User: The target is the putative Rz1 lytic protein: MPVPVVPLPASLTDETPQPDLPDPFTWGASLNLNVALLSALAQCNRDKADIRTFENNRAGQTDGTIKR

The starting nanobody, numbered sequentially along its chain, is: QVQLQESGGGLVMTGGSLRLSCAVSGRTSSIALMAWFRQAPGKEREFVSGMVWSVDFTYSADSVKDRFTISRDKTKNTVYLQMNSLKPEDTAVYYCAAEKQGPDLKLLDPEGYDYWGQGTQVTVSS

Backbone model:
Amino acid sequence: MPVPVVPLPASLTDETPQPDLPDPFTWGASLNLNVALLSALAQCNRDKADIRTFENNRAGQTDGTIKR
Amino acid sequence: QVQLQESGGGLVMTGGSLRLSCAVSGRTSSIALMAWFRQAPGKEREFVSGMVWSVDFTYSADSVKDRFTISRDKTKNTVYLQMNSLKPEDTAVYYCAAEKQGPDLKLLDPEGYDYWGQGTQVTVSS
């Protein structure tokens, strides 16, 4: 049952940088913050998709006793 | 690293239409924002329309929001500005701008963008 451990790349597990909260909190600053948050969320979702791909590859590297 | 090239400008009559293109090349995988700005003679560069690269979010200045549409072609790394119902006050040099992913994105502000094209002239005559 030992499966070779292939560690995740650090780029997939590093925190996505969070934007600073603006001060003052104007309408334009709110729009910029929402834009930054949408972009950060998209990055997190891409990293999750890449993790799924990485894990599927790791599962496919098990020996012949575990069917792929 | 990112290079931008605008095209599609020209002379057009009031009420006419133009489509501007911005070809994006270089390291494009890190782009978070694309936007169009314009600058008329003697005036400051002003925001026209912009988008978040990775999601379906666009925003246009009030003065153009019913007439101009920003879009992209995912297969060509090209951003477009469709400009309809053009008016003389739309006369300006139009610039494509891009900014890379980071925590402090500023869609509306020219200083929030590190990458700029050379501009394309749009002239709207009576």

Expert: All structures and outcomes here are computed, so each verdict reflects a prediction and not a measured affinity.

User: What does p.Ser54Trp + p.Leu105Ile + p.Lys106Ser + p.Leu108Ser do to the nanobody?

Expert: It is predicted to be harmful. In the starting design, Ser54 in CDR2 grazes the target's Ala42 and Arg46, while Leu105, Lys106 and Leu108 in CDR3 rest against its Ala36, Asn32 and Leu31, respectively. The candidate cannot be placed reliably on the target, and no single mutation can be blamed. The starting design remains the template for further mutations.

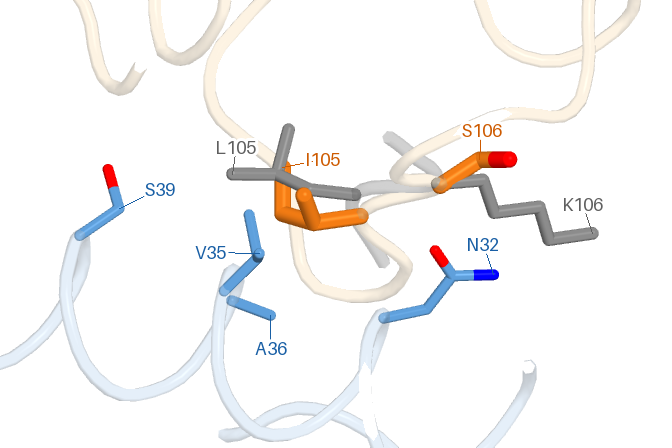
p.Leu105Ile and p.Lys106Ser are overlaid on the earlier pose near Asn32, Val35, Ala36 and Ser39, with old side chains gray, new ones orange and target residues blue. Dashes in these pictures mark polar contacts in a single prediction; the text counts only contacts that most of the models share.

User: What about p.Ala32His + p.Val52Leu + p.Leu105His + p.Leu108Asn?

Expert: This candidate is inferior by the score. The binder's Ala32 in CDR1 brushes target Ser39, and its Val52 in CDR2 meets Val35 and Ser39. Both grow, while two interface leucines turn polar. Crowding or lost hydrophobic contact could be responsible, but there is no dependable pose to check.

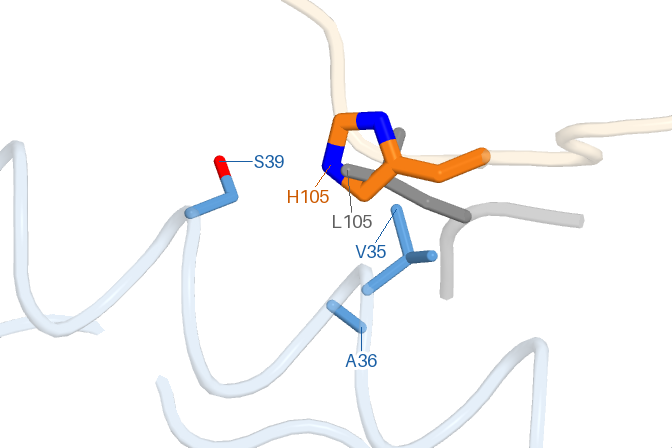
p.Leu105His is shown with target Val35, Ala36 and Ser39.

User: And p.Lys106Tyr alone?

Expert: It is predicted to be helpful and enters the template. Tyrosine touches target Asn32 more lightly than lysine does, so direct contact doesn't explain the gain. Nearby, the binder's Leu105 picks up target Val35 and its Leu107 picks up Leu31, although its Val52 and Gln101 lose Ser39. The ring may settle CDR3 more closely against the nonpolar face of the target's helix.

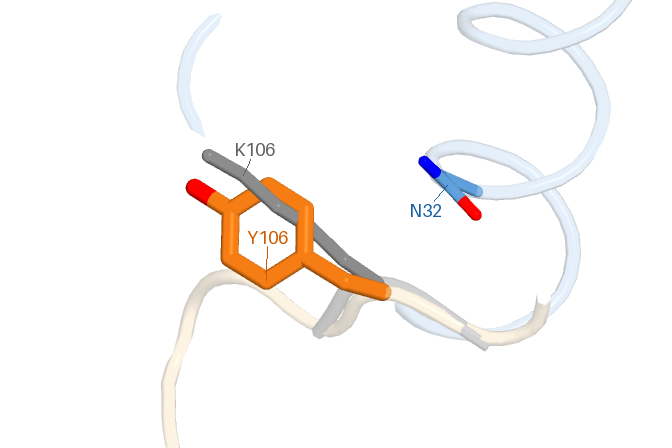
p.Lys106Tyr is shown beside target Asn32.

User: How does p.Leu107Glu fare?

Expert: It is predicted to bind much worse. Leu107 lies against target Leu31 and Val35, and its backbone hydrogen-bonds to Asn32. With glutamate, no trustworthy pose emerges. That backbone bond could in principle survive, so the likelier problem is a charge forced against two hydrocarbon side chains.

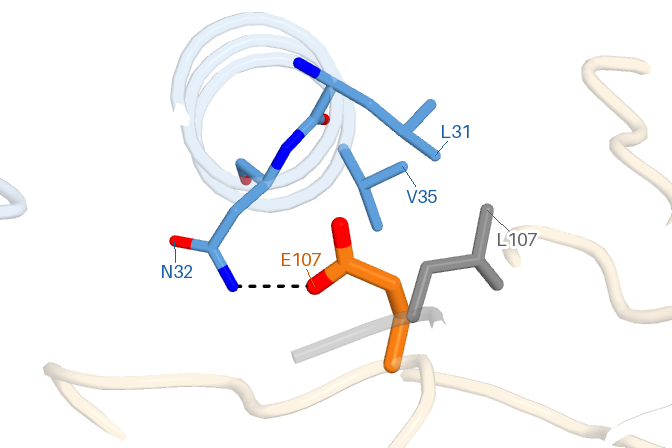
p.Leu107Glu appears with target Leu31, Asn32 and Val35.

User: What happens with p.Asp104Gly + p.Leu105Ala?

Expert: The pair is far inferior by the score, and its placement is uncertain. In the template, Asp104 touches Pro19 in a target loop and hydrogen-bonds to the backbone of Asp20, despite their like charges. Leu105 covers Val35 and Ala36 on the helix. Trimming both probably weakens the hold on two parts of the target at once.

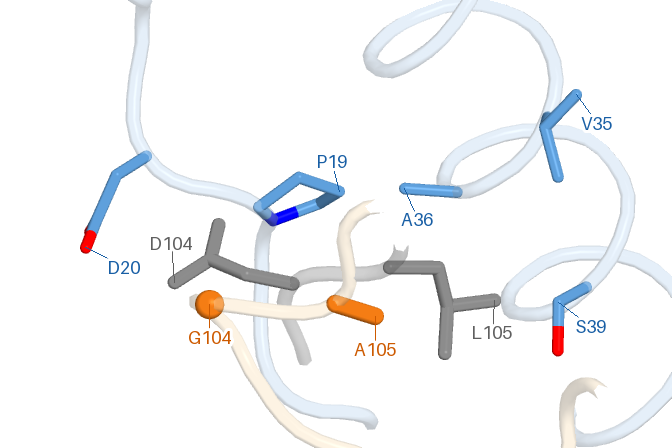
p.Asp104Gly and p.Leu105Ala are drawn with target Pro19, Asp20, Val35, Ala36 and Ser39.

User: What about p.Ser54Phe?

Expert: This one is predicted to bind better. Serine only skims target Ala42, whereas phenylalanine reaches Arg46, and aromatic rings generally pair well with arginine's flat, charged end. The binder's Gln101 also regains its hydrogen bond to target Ser39, though its Phe57 loses Leu31. Phe54 joins the template.

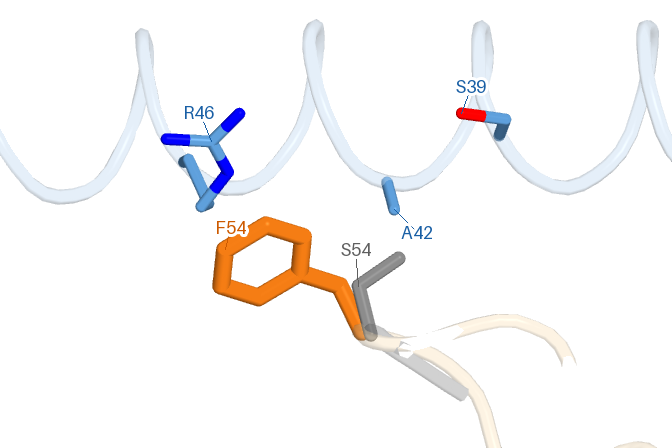
p.Ser54Phe is shown with target Ser39, Ala42 and Arg46.

User: And p.Phe54Trp at the same position?

Expert: It is predicted to be harmless, with essentially no change. Tryptophan keeps target Arg46 and adds Ala42, and the binder's Phe57 recovers Leu31. The extra contacts bring no clear benefit, which suggests that the smaller ring already supplies what matters here. The template keeps phenylalanine.

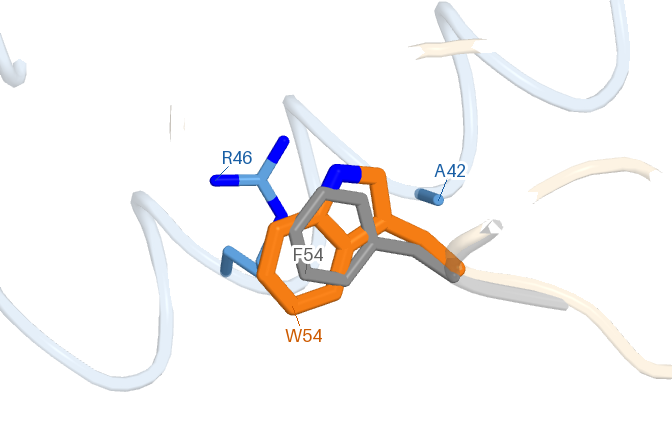
p.Phe54Trp is drawn beside target Ala42 and Arg46.

User: How about p.Phe57Met + p.Asp104Ser + p.Tyr106Arg + p.Leu108Pro?

Expert: The combination is predicted to be very harmful. It removes the CDR2 ring lying on target Val35 and Leu38, replaces the hydrogen-bond partner of Asp20, returns a positive charge near Asn32 and puts a backbone-constraining proline beside Leu31. Any of these could matter, and the modelled complex is too uncertain to separate them.

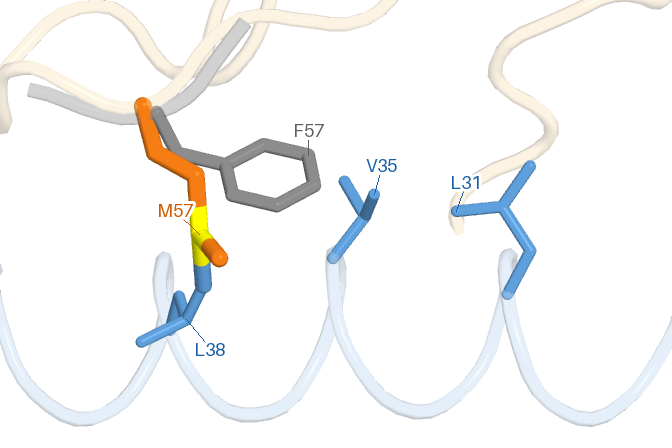
p.Phe57Met appears with target Leu31, Val35 and Leu38.

User: What does p.Leu108Tyr do?

Expert: By the score, it is greatly inferior. Leu108 sits against target Leu31, and the tyrosine candidate has no credible pose. A broad, rigid ring may be hard to accommodate in that space.

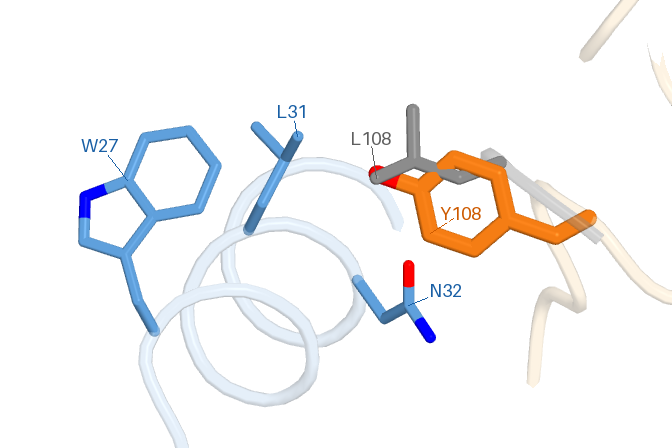
p.Leu108Tyr is shown with target Trp27, Leu31 and Asn32.

User: And p.Ala32Ile + p.Leu108Lys?

Expert: This candidate is predicted to bind far worse, and it cannot be positioned with confidence. Isoleucine adds bulk where the binder's Ala32 just reaches target Ser39, and lysine brings a long, positive side chain to the contact with Leu31. Their separate effects are unknown.

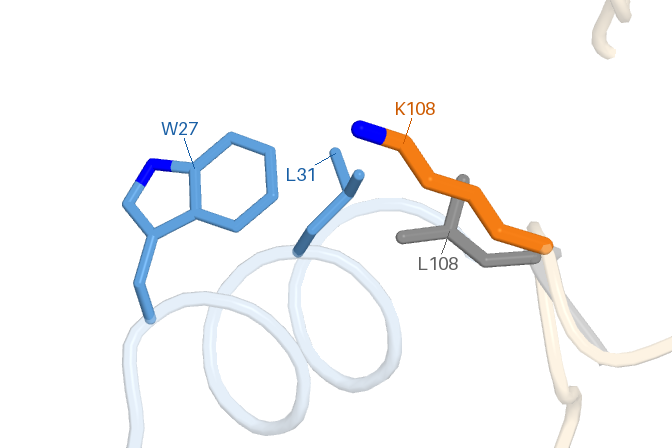
p.Leu108Lys is superimposed on the earlier pose beside target Trp27 and Leu31.

User: What about p.Tyr106Phe?

Expert: It comes out about level by the score. Both rings make only glancing contact with target Asn32, so the hydroxyl appears dispensable, and the advantage over lysine probably lies in the ring or the absence of charge. Tyr106 stays.

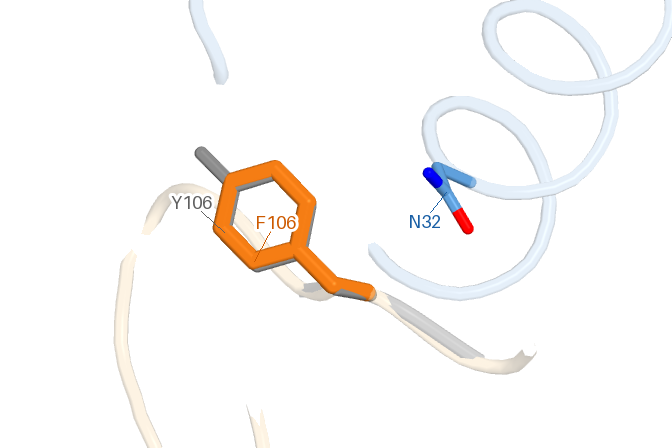
p.Tyr106Phe is drawn next to target Asn32.

User: How does p.Phe54Tyr + p.Val55Leu + p.Phe57Trp + p.Tyr106Lys compare?

Expert: It is far inferior by the score, even though the mutated residues gain contacts. Tyr54 keeps target Arg46, Leu55 adds Ala42 to valine's contact with Leu38, Trp57 adds Leu31 to Val35 and Leu38, and Lys106 sits closer against Asn32. Elsewhere, the binder's Gln101 nestles against Ser39, but its Val52 loses Val35 and its Asp104 loses the hydrogen bond to Asp20. A bulkier CDR2 may shift the binder, and restoring lysine also undoes an earlier gain.

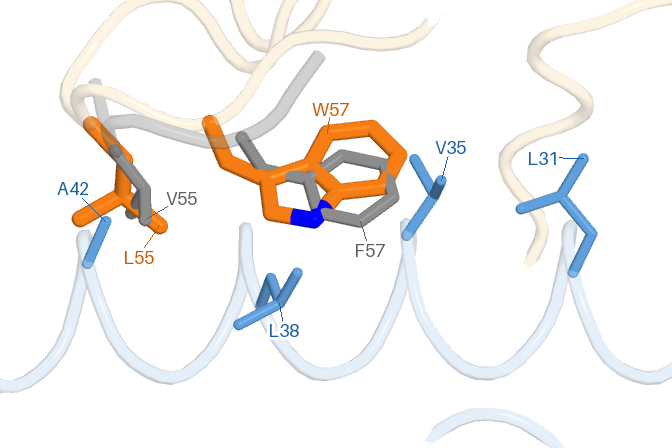
p.Val55Leu and p.Phe57Trp are shown with target Leu31, Val35, Leu38 and Ala42.

User: What is the effect of p.Tyr59Gly?

Expert: It is predicted to be severely harmful. Tyr59 in CDR2 leans on target Trp27 and Leu31, and without it no reliable pose is found. Glycine removes that whole surface and makes the backbone more flexible, and either could account for the result.

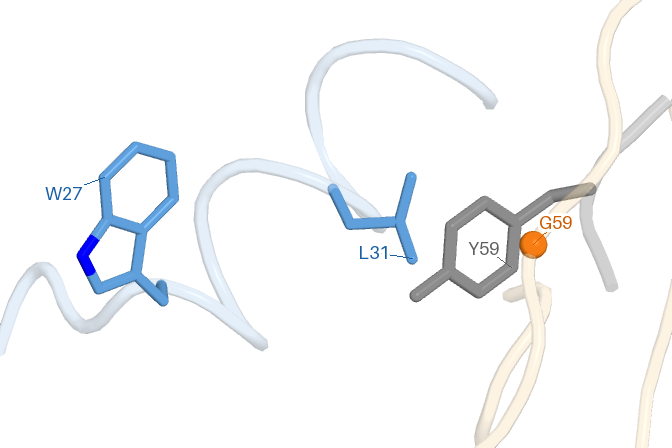
p.Tyr59Gly appears with target Trp27 and Leu31.

User: And p.Leu108Arg?

Expert: Much worse binding is predicted. Arginine replaces the leucine against target Leu31, and the complex becomes uncertain. As with tyrosine, size may be the obstacle, with positive charge a possible further cost.

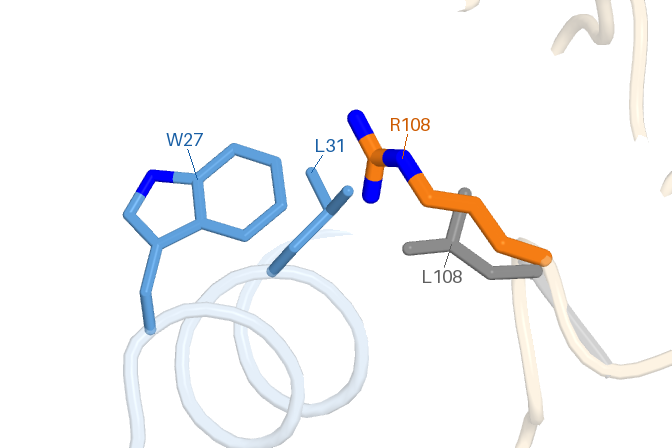
p.Leu108Arg is laid over the earlier pose near target Trp27 and Leu31.

User: What about p.Leu105Phe?

Expert: This mutation is also predicted to be very harmful. Leucine fits against target Val35 and Ala36, while phenylalanine yields no convincing placement. Both are hydrophobic, so shape seems to matter at this spot.

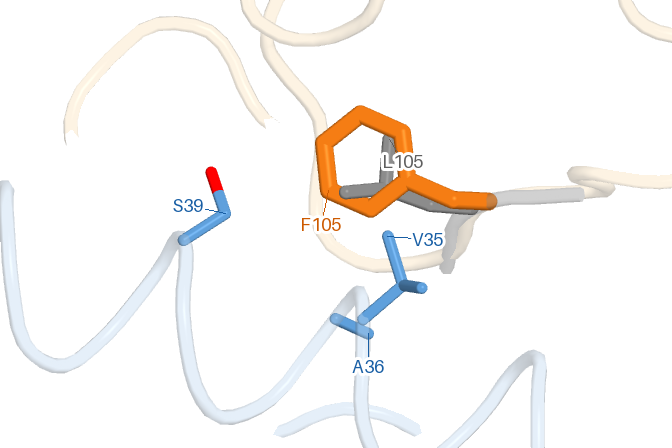
p.Leu105Phe is shown with target Val35, Ala36 and Ser39.

User: How does p.Val55Ala + p.Gly112Ala fare?

Expert: The pair is superior by the score and becomes part of the template. Ala55 retains only a faint contact with target Leu38, while the binder's Phe57 regains Leu31. Position 112 in CDR3 has no persistent contact with the target before or after. A smaller residue 55 may let CDR2 settle, or Ala112 may stiffen CDR3, but neither is tested alone.

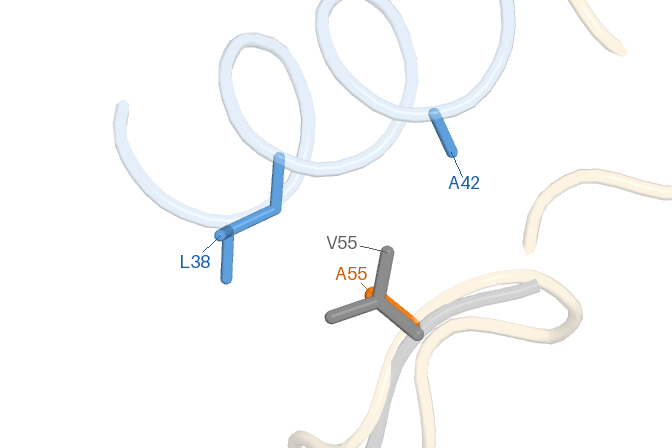
p.Val55Ala is drawn with target Leu38 and Ala42.

User: And p.Glu99Gln + p.Gly102Thr + p.Asp104Asn + p.Leu108Glu?

Expert: Together they are predicted to be helpful, and all are carried forward. Asn104 gives up aspartate's contact with target Pro19 but keeps the bond to Asp20's backbone. It also lies against Asp20 and hydrogen-bonds to its side chain, with the charge repulsion gone. That is a plausible source of the gain, though it isn't isolated. Positions 99 and 102 make no lasting target contact in either form. Glu108 only brushes Leu31, and the binder's Tyr59 loses Trp27, so neither that tryptophan contact nor a hydrophobic residue 108 is essential in this setting.

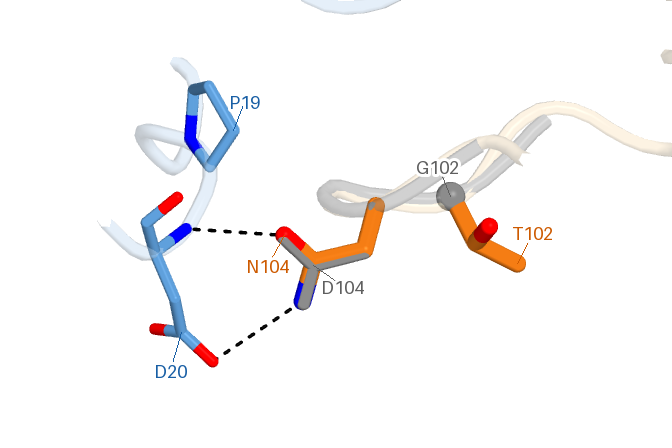
p.Asp104Asn and p.Gly102Thr are shown near target Pro19 and Asp20.

User: What does p.Asn104Gly do?

Expert: It is predicted to bind worse. Glycine loses asparagine's hydrogen bonds and close fit with target Asp20, and finds no other stable contact. It is just as uncharged, which suggests that the amide's interactions have value beyond avoiding repulsion. Asn104 is retained.

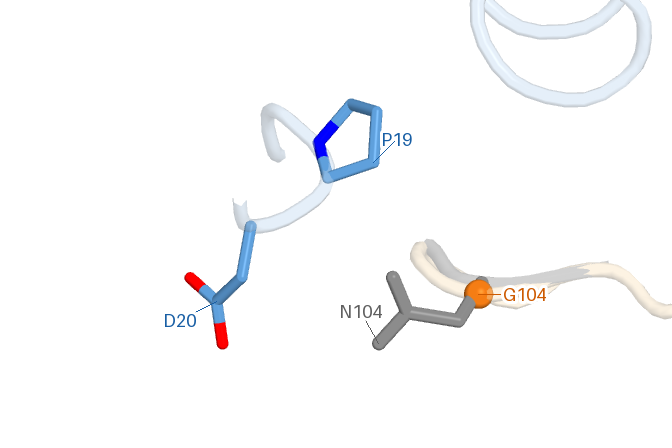
p.Asn104Gly appears with target Pro19 and Asp20.

User: Which design is best overall?

Expert: It is the template carrying p.Ser54Phe + p.Val55Ala + p.Glu99Gln + p.Gly102Thr + p.Asp104Asn + p.Lys106Tyr + p.Leu108Glu + p.Gly112Ala. It is far superior to the start by the score, and its predicted interface is moderately confident.

Its sequence is: QVQLQESGGGLVMTGGSLRLSCAVSGRTSSIALMAWFRQAPGKEREFVSGMVWFADFTYSADSVKDRFTISRDKTKNTVYLQMNSLKPEDTAVYYCAAQKQTPNLYLEDPEAYDYWGQGTQVTVSS

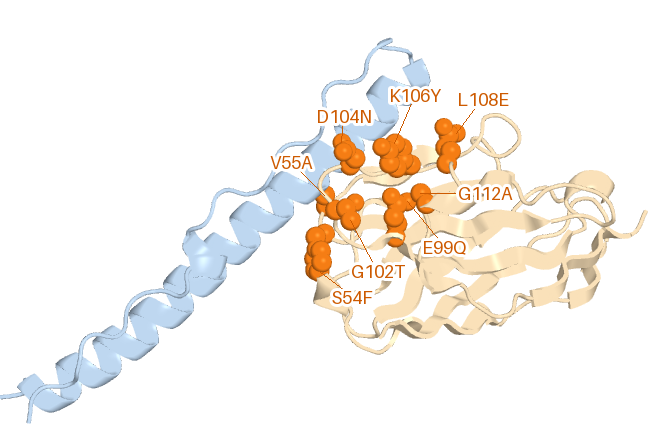
The whole final complex shows the target in pale blue and the binder in pale orange, with side chains that differ from the start as orange spheres.

User: So what does this target want from a binder?

Expert: The predictions favor a well-fitted hydrophobic cover over the target's Leu31, Val35, Ala36 and Leu38. The binder's Leu33, Val52, Phe57, Tyr59, Leu105 and Leu107 provide it. Single mutations argue most clearly for keeping the ring at 59 and the leucines at 105 and 107.

Around that core, they favor phenylalanine or tryptophan at binder position 54 for target Arg46, tyrosine or phenylalanine at 106, and a neutral hydrogen-bonding amide at 104 for Asp20. The binder's Gln101 bonds to Ser39, its Leu107 backbone bonds to Asn32, and its Pro103 meets Pro17. Alanine at 55 and 112 is supported only as a pair, and glutamate at 108 only within its combination.

They disfavor glycine at 59 or 104, phenylalanine at 105, a negative charge at 107, and large side chains such as tyrosine or arginine at 108. Added bulk across CDR2 also calls for caution, since more contacts do not necessarily make a better predicted interface.